# Fitting a nanobody to a SmpA/OmlA domain protein

A protein surface built from strands and loops, with aromatic rings lying among charged side chains, poses a chemical problem: a binder has to cover the greasy parts without stranding polar groups away from water. The target here, a lipoprotein SmpA/OmlA domain-containing protein from Kiloniella, presents such a surface. Every structure and effect on binding below is computed by a prediction model, not measured.

Target sequence: MTRFKLLTQLLTVSGFLFLPINNIAFANPINPYPEKIKEALVKYNIDESKITSQKTIRDFRNKRRIFGYDTYIWFEDCKGYLQIVQHRFGRVDQIYTIGECKFPGIESF

Starting nanobody: EVQLVESGGGLVQPGGSLTLSCAASGFTVEDYFMAWYRQAPGKKRELVAGIPVYVGPLYMDSVKGRFTISRDNAKNSVYLQMNSLRAEDTAVYYCARLVPDPDRHKPELHWGQGTLVTVSS

Predicted structure:
Amino acid sequence: MTRFKLLTQLLTVSGFLFLPINNIAFANPINPYPEKIKEALVKYNIDESKITSQKTIRDFRNKRRIFGYDTYIWFEDCKGYLQIVQHRFGRVDQIYTIGECKFPGIESF
Amino acid sequence: EVQLVESGGGLVQPGGSLTLSCAASGFTVEDYFMAWYRQAPGKKRELVAGIPVYVGPLYMDSVKGRFTISRDNAKNSVYLQMNSLRAEDTAVYYCARLVPDPDRHKPELHWGQGTLVTVSS
Repeated sequence: MTRFKLLTQLLTVSGFLFLPINNIAFANPINPYPEKIKEALVKYNIDESKITSQKTIRDFRNKRRIFGYDTYIWFEDCKGYLQIVQHRFGRVDQIYTIGECKFPGIESF
Repeated sequence: EVQLVESGGGLVQPGGSLTLSCAASGFTVEDYFMAWYRQAPGKKRELVAGIPVYVGPLYMDSVKGRFTISRDNAKNSVYLQMNSLRAEDTAVYYCARLVPDPDRHKPELHWGQGTLVTVSS
């Protein structure tokens, strides 16, 4: 009997607890370094209470193995999204917004 | 060499429709965030619609429900279907590629030369 029914939790935790927290099989890329997202939001004073949706996708550009992770964050008070691009070992390499979402210190496109 | 060539602009009546096309060469549109921007005289270039690689399309509120961005990977092209056109939609429309290369500290936008859309009686 397993005490961990994490299949329904859609696991987002990095640092692997030895369990199937890593990935959901069908289409839910899991960011193994979610603490780096939190650090970036704090660094740029982004109000997390305004976030309406967040999605992380594994980046397979150039059809190679995992290149990194792309996290998309939507907000209730602006049109567009924040994109955070991470190296495959979690380092935030780029942060920018698309559309009308604007944050001090973050370039918008 | 990377090229983006826009076409399909022209003069149209209010309420009319146009389809803009962006033919790309030197790269595969499927692999990049592709977008349409527009610039009216005296204004800065603004995002209209975008089609990211792994998530669904993005529209600014001013065009949502009227414009549709799409991709045809076989023709290496991106389209903007514009319906219910208004005078304020008059602008030069630019196809753009966003290059979010993780080895760069800053993404880049690459532009075509633009196609003029005029909505006028």

Numbering is sequential along each chain, not by an antibody scheme. All substitutions are in the nanobody, whose binding loops are CDR1, CDR2 and CDR3. Each mutant is made from and compared with the baseline, the best design so far.

Mutant 1. Changing proline 102 to asparagine and leucine 109 to methionine, both in CDR3, lowers predicted affinity. The original residues rest on target Val85 and Phe109, respectively. The mutant cannot be placed reliably, so lost nonpolar packing is only a possible cause.

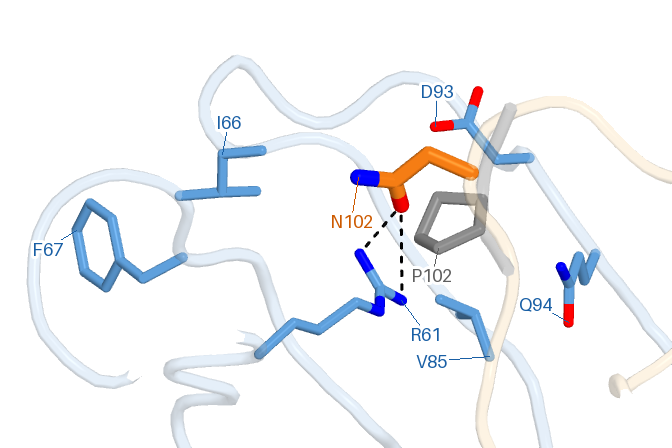
Proline 102 to asparagine, with the old side chain gray, the new one orange, and target residues including Val85 and Gln94 blue. Each close-up shows one of several predicted models, with close polar atoms joined by dashes; a bond that most other predictions lack is treated as absent in the text.

Mutant 2. Phenylalanine 33 to valine (CDR1), valine 55 to threonine (CDR2) and arginine 104 to leucine (CDR3) have a negative predicted effect. In the baseline, Phe33 meets target Ile98, Val55 meets target Tyr72, and the Arg104 backbone hydrogen-bonds to target Gln94. No dependable pose emerges, though smaller or more polar side chains may cover the hydrophobic spots poorly.

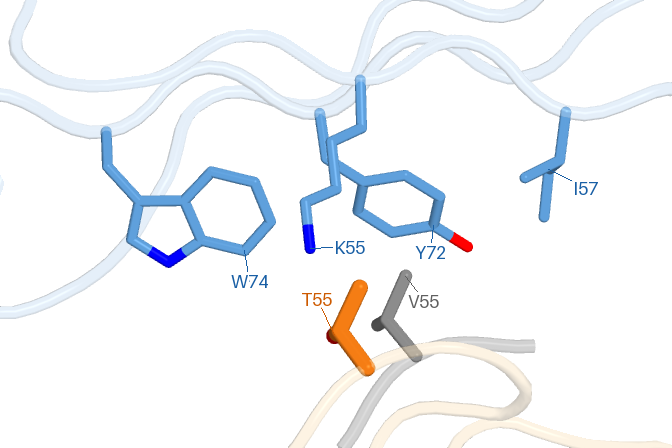
Valine 55 to threonine, near target Tyr72 and Trp74.

Mutant 3. With phenylalanine 33 to leucine and CDR3's proline 100 to leucine, predicted affinity increases. Position 33 keeps its contact with target Ile98, while Leu100 reaches target Gln94 as well as Tyr96, perhaps because leucine extends farther than proline. This becomes the baseline.

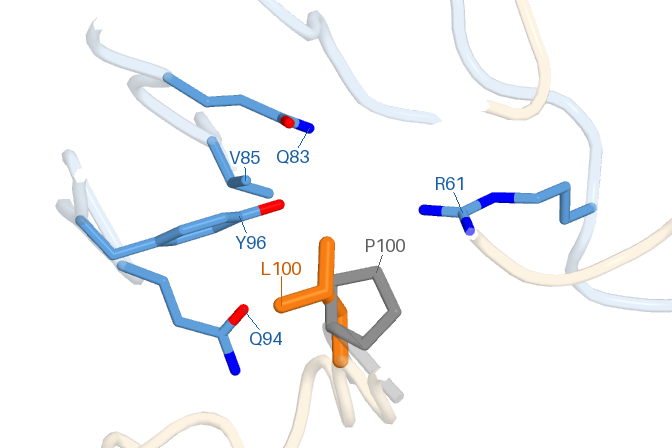
Proline 100 to leucine, near target Gln94 and Tyr96.

Mutant 4. Leucine 33 to phenylalanine joins aspartate 101 to histidine and proline 102 to serine in CDR3, and predicted affinity is much higher. Local contacts hardly change: position 33 stays on target Ile98, position 101 keeps its backbone bond to target Gln94, and position 102 has no steady partner. In CDR2, however, Tyr54 gains target Asp70 and Tyr72, and Leu58 replaces framework Asp61 in packing against target Lys79, suggesting a better overall fit. All three substitutions carry forward.

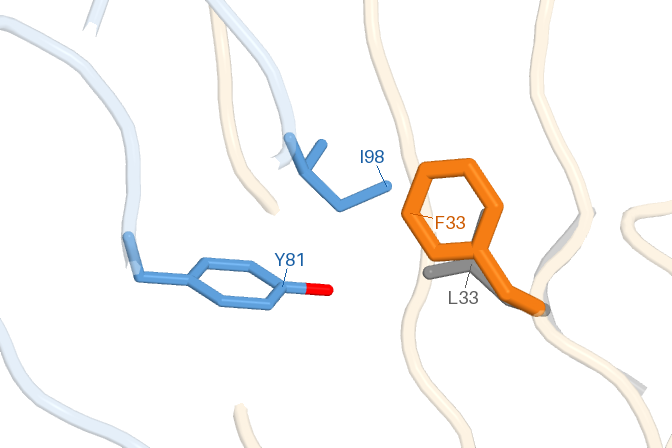
Leucine 33 to phenylalanine, beside target Tyr81 and Ile98.

Mutant 5. Predicted affinity decreases with tyrosine 54 to methionine (CDR2) and aspartate 103 to glutamate (CDR3). Tyr54 touches target Ile57, Asp59, Asp70 and Tyr72, hydrogen-bonding to Asp59; methionine, lacking both ring and hydroxyl, keeps only Ile57. Glu103 just grazes target Gln94, and Val55 loses target Trp74.

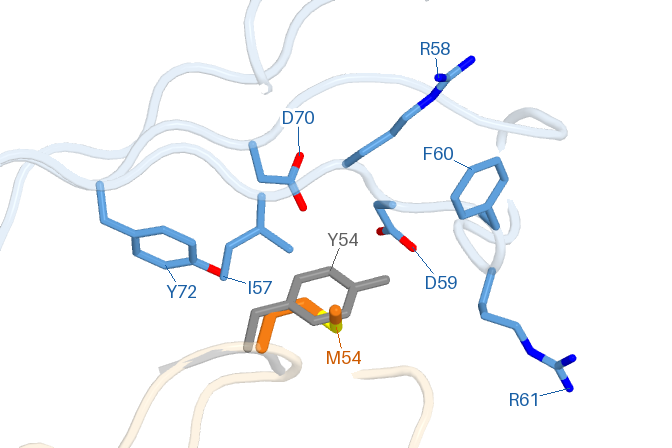
Tyrosine 54 to methionine, among target Ile57, Asp59, Asp70 and Tyr72.

Mutant 6. Valine 53 to tyrosine (CDR2) with proline 107 to lysine (CDR3) is expected to make a much weaker binder. Tyr53 merely brushes target Arg61 instead of Tyr72. Lys107 keeps proline's partners and adds a salt bridge to target Glu107, but the binder's His101 and His105 lose their backbone bonds to target Gln94. Proline's rigidity may help shape this loop.

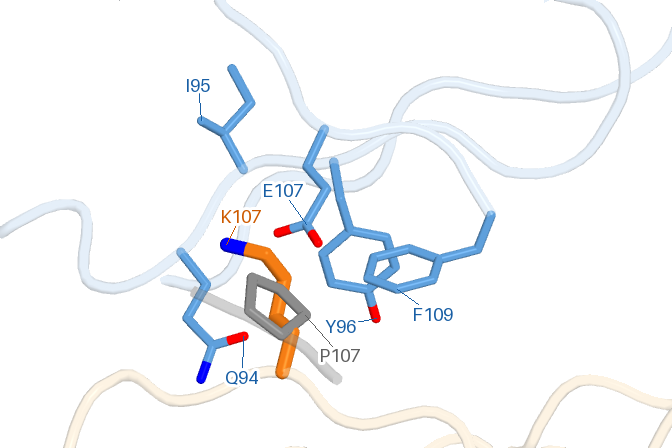
Proline 107 to lysine, near target Gln94, Tyr96, Glu107 and Phe109.

Mutant 7. For valine 55 to leucine and CDR3's leucine 98 to methionine, the predicted effect is strongly negative. Leu55 adds target Lys55 and Ile57, and Met98 adds target Ile98. Yet Pro52 loses target Tyr81, and Tyr54 loses target Asp70 and Tyr72, as though the longer side chains displace their neighbors.

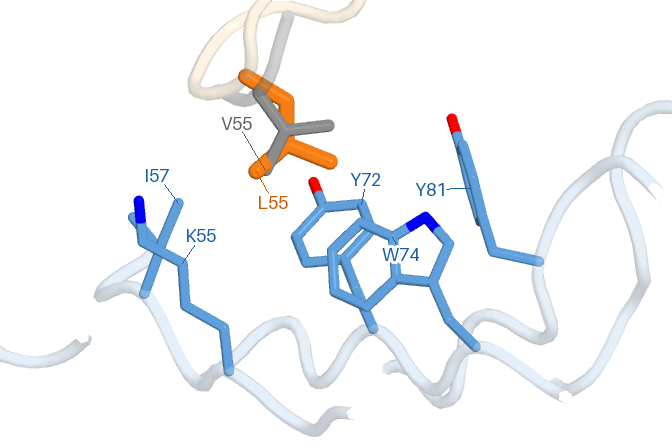
Valine 55 to leucine, among target Lys55, Ile57, Tyr72 and Trp74.

Mutant 8. Glutamate 30 to serine (CDR1) and valine 53 to proline sharply lower predicted affinity. Neither position makes a firm contact before or after. Proline may distort CDR2, since Tyr54 slips off target Asp70 and Tyr72 and Val55 trades target Trp74 for Lys55.

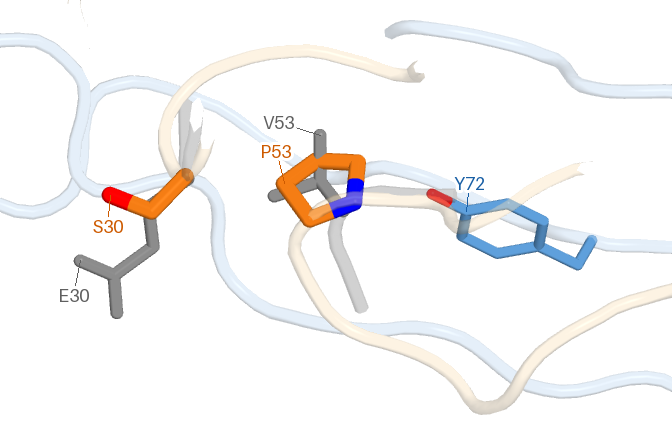
Valine 53 to proline and glutamate 30 to serine, with target Tyr72.

Mutant 9. Pairing valine 53 to leucine with aspartate 103 to glutamate leaves predicted affinity far lower. Position 53 loses a faint touch on target Tyr72, while Glu103 skims target His87, Asp93 and Gln94. These marginal changes do not explain the drop.

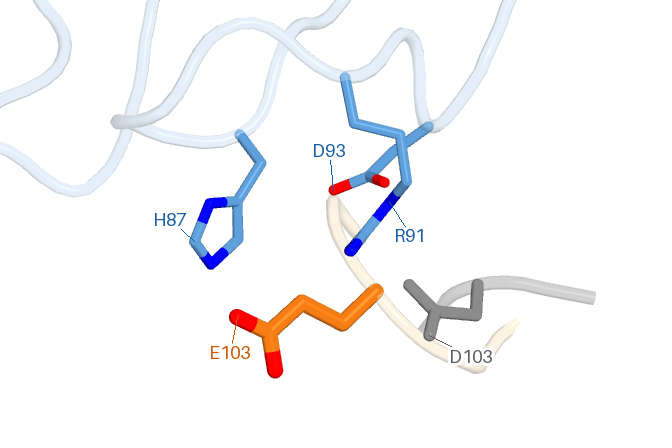
Aspartate 103 to glutamate, near target His87, Arg91 and Asp93.

Mutant 10. Leucine 98 to tyrosine and histidine 105 to proline, both in CDR3, have a large negative predicted effect. Leu98 normally lies against target Tyr96 and Phe109, and the His105 backbone bonds to target Gln94. Tyrosine could crowd those rings and proline could disturb that bond, but the new arrangement is uncertain.

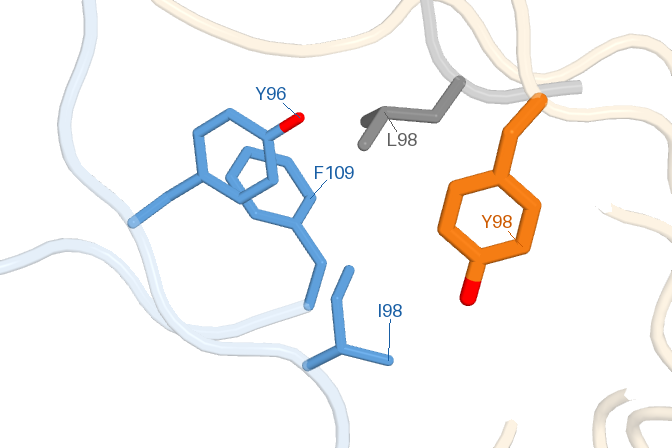
Leucine 98 to tyrosine, beside target Tyr96, Ile98 and Phe109.

Mutant 11. With phenylalanine 33 to tyrosine and leucine 100 to proline, predicted affinity decreases steeply. Tyr33 still meets target Ile98, but Pro100 gives up target Tyr96 and scarcely reaches Gln94. Framework Tyr37 also loses target Phe109, and Tyr54 loses target Asp59, so the disturbance seems to spread.

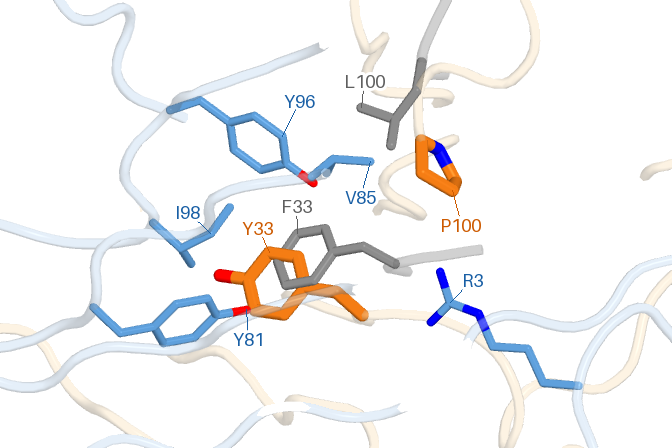
Phenylalanine 33 to tyrosine and leucine 100 to proline, with target Tyr81, Tyr96 and Ile98.

Mutant 12. Phenylalanine 33 to leucine plus histidine 101 to aspartate is expected to give a far weaker binder. Leu33 retains target Ile98, but binder positions 101 and 105 lose their backbone bonds to target Gln94. CDR2's Tyr54 and Leu58 also let go of target Tyr72 and Lys79, contacts gained in mutant 4, hinting that the Phe33 ring supports that loop.

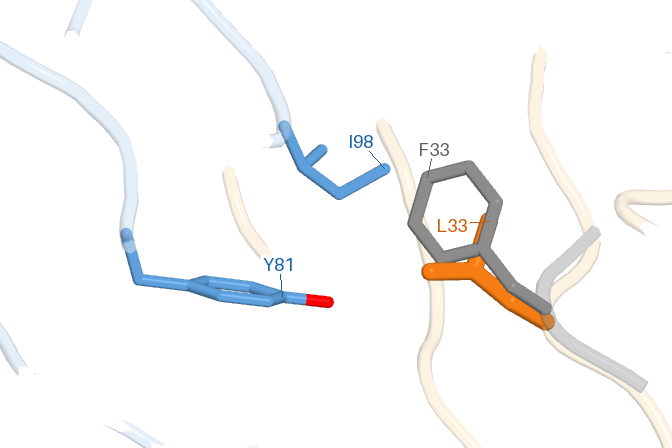
Phenylalanine 33 to leucine, beside target Tyr81 and Ile98.

Mutant 13. After phenylalanine 33 to tyrosine and leucine 98 to valine, predicted affinity is much lower. The added hydroxyl may suit target Ile98 poorly, and valine may fall short of target Tyr96 and Phe109, though no trustworthy pose is available to check.

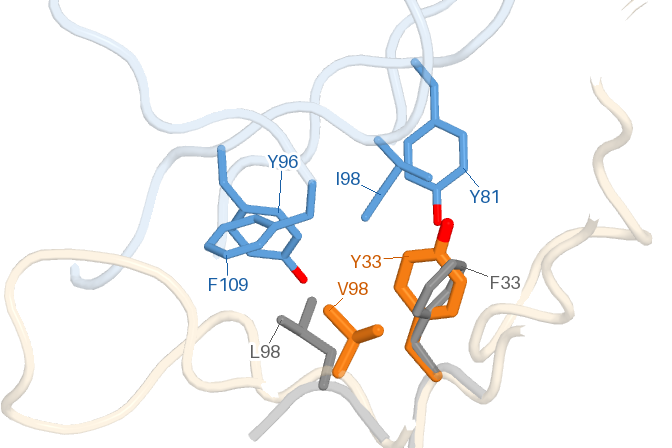
Phenylalanine 33 to tyrosine and leucine 98 to valine, laid onto the baseline pose near target Tyr96, Ile98 and Phe109.

Mutant 14. In CDR2, proline 52 to valine and leucine 58 to glutamine greatly decrease predicted affinity. Pro52 ordinarily contacts target Tyr81, and Leu58 covers target Lys79, Gly80 and Ile98. The mutant's placement is unresolved; a looser, more polar loop plausibly fits this patch less well.

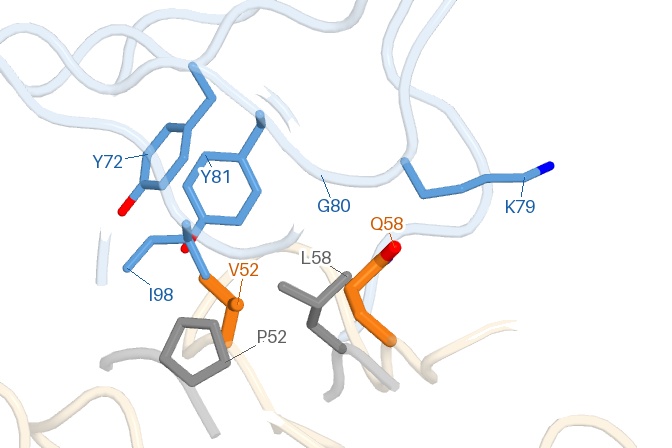
Leucine 58 to glutamine and proline 52 to valine, near target Lys79, Gly80, Tyr81 and Ile98.

Mutant 15. Tyrosine 54, leucine 58 and leucine 98 all change to phenylalanine, and the predicted effect is strongly negative. Phe54 lacks the hydroxyl for bonding to target Asp59, and rings may be too bulky for the leucine sites. Without a reliable pose, these remain guesses.

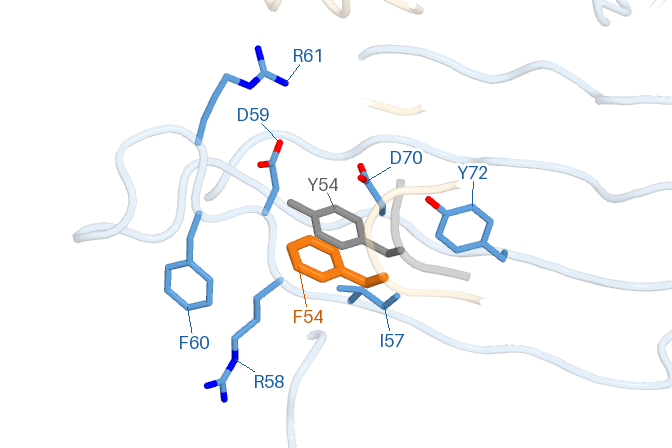
Tyrosine 54 to phenylalanine, among target Ile57, Asp59, Asp70 and Tyr72.

Mutant 16. Histidine 101 to aspartate and glutamate 108 to tyrosine, both in CDR3, increase predicted affinity. Asp101 trades the backbone bond to target Gln94 for a glancing touch, while Tyr108 brushes target Phe109, where glutamate has no steady contact. A neutral ring may better suit the surroundings of target Phe109 and Glu107, though such light contacts explain little. Both substitutions are kept.

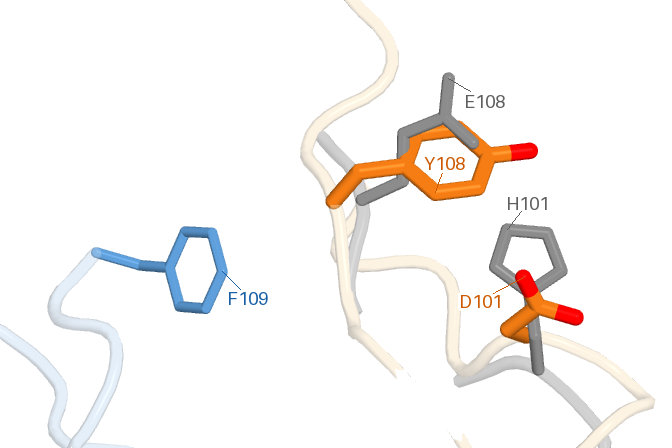
Histidine 101 to aspartate and glutamate 108 to tyrosine, with target Phe109.

Mutant 16 is the best design overall and is expected to be a much stronger binder than the start, from which it differs by Leu100, Ser102 and Tyr108.

Final sequence: EVQLVESGGGLVQPGGSLTLSCAASGFTVEDYFMAWYRQAPGKKRELVAGIPVYVGPLYMDSVKGRFTISRDNAKNSVYLQMNSLRAEDTAVYYCARLVLDSDRHKPYLHWGQGTLVTVSS

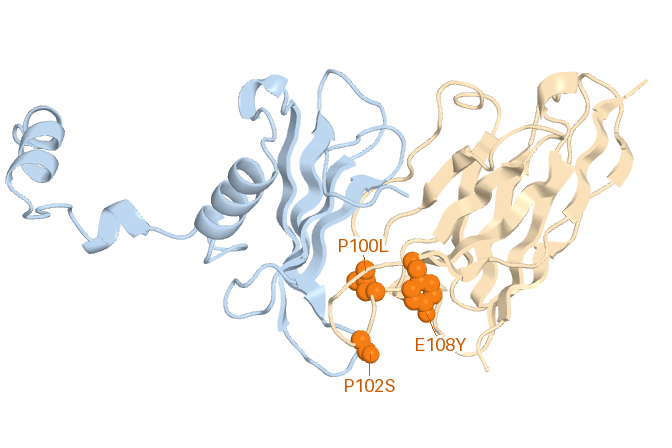
The final complex, with the target pale blue, the binder pale orange, and side chains that differ from the start as orange spheres.

The predictions favor closely sized hydrophobic side chains with a few polar anchors, although substitutions always come in groups here, so individual roles are inferred. In CDR1 they favor phenylalanine 33 against target Ile98. In CDR2 they favor proline 52 on target Tyr81, tyrosine 54 bonded to target Asp59, compact valine 55 on target Tyr72 and Trp74, and leucine 58 beside target Gly80.

In CDR3, leucines 98, 100 and 109 and proline 107 together cover target Tyr96 and Phe109. Salt bridges join binder Asp61 to target Lys79 and binder Lys106 to target Glu107. The predictions argue against resizing the binder's Leu98, replacing Val53, adding a hydroxyl to Phe33 or removing one from Tyr54, and against gaining new contacts at the cost of the existing CDR2 packing.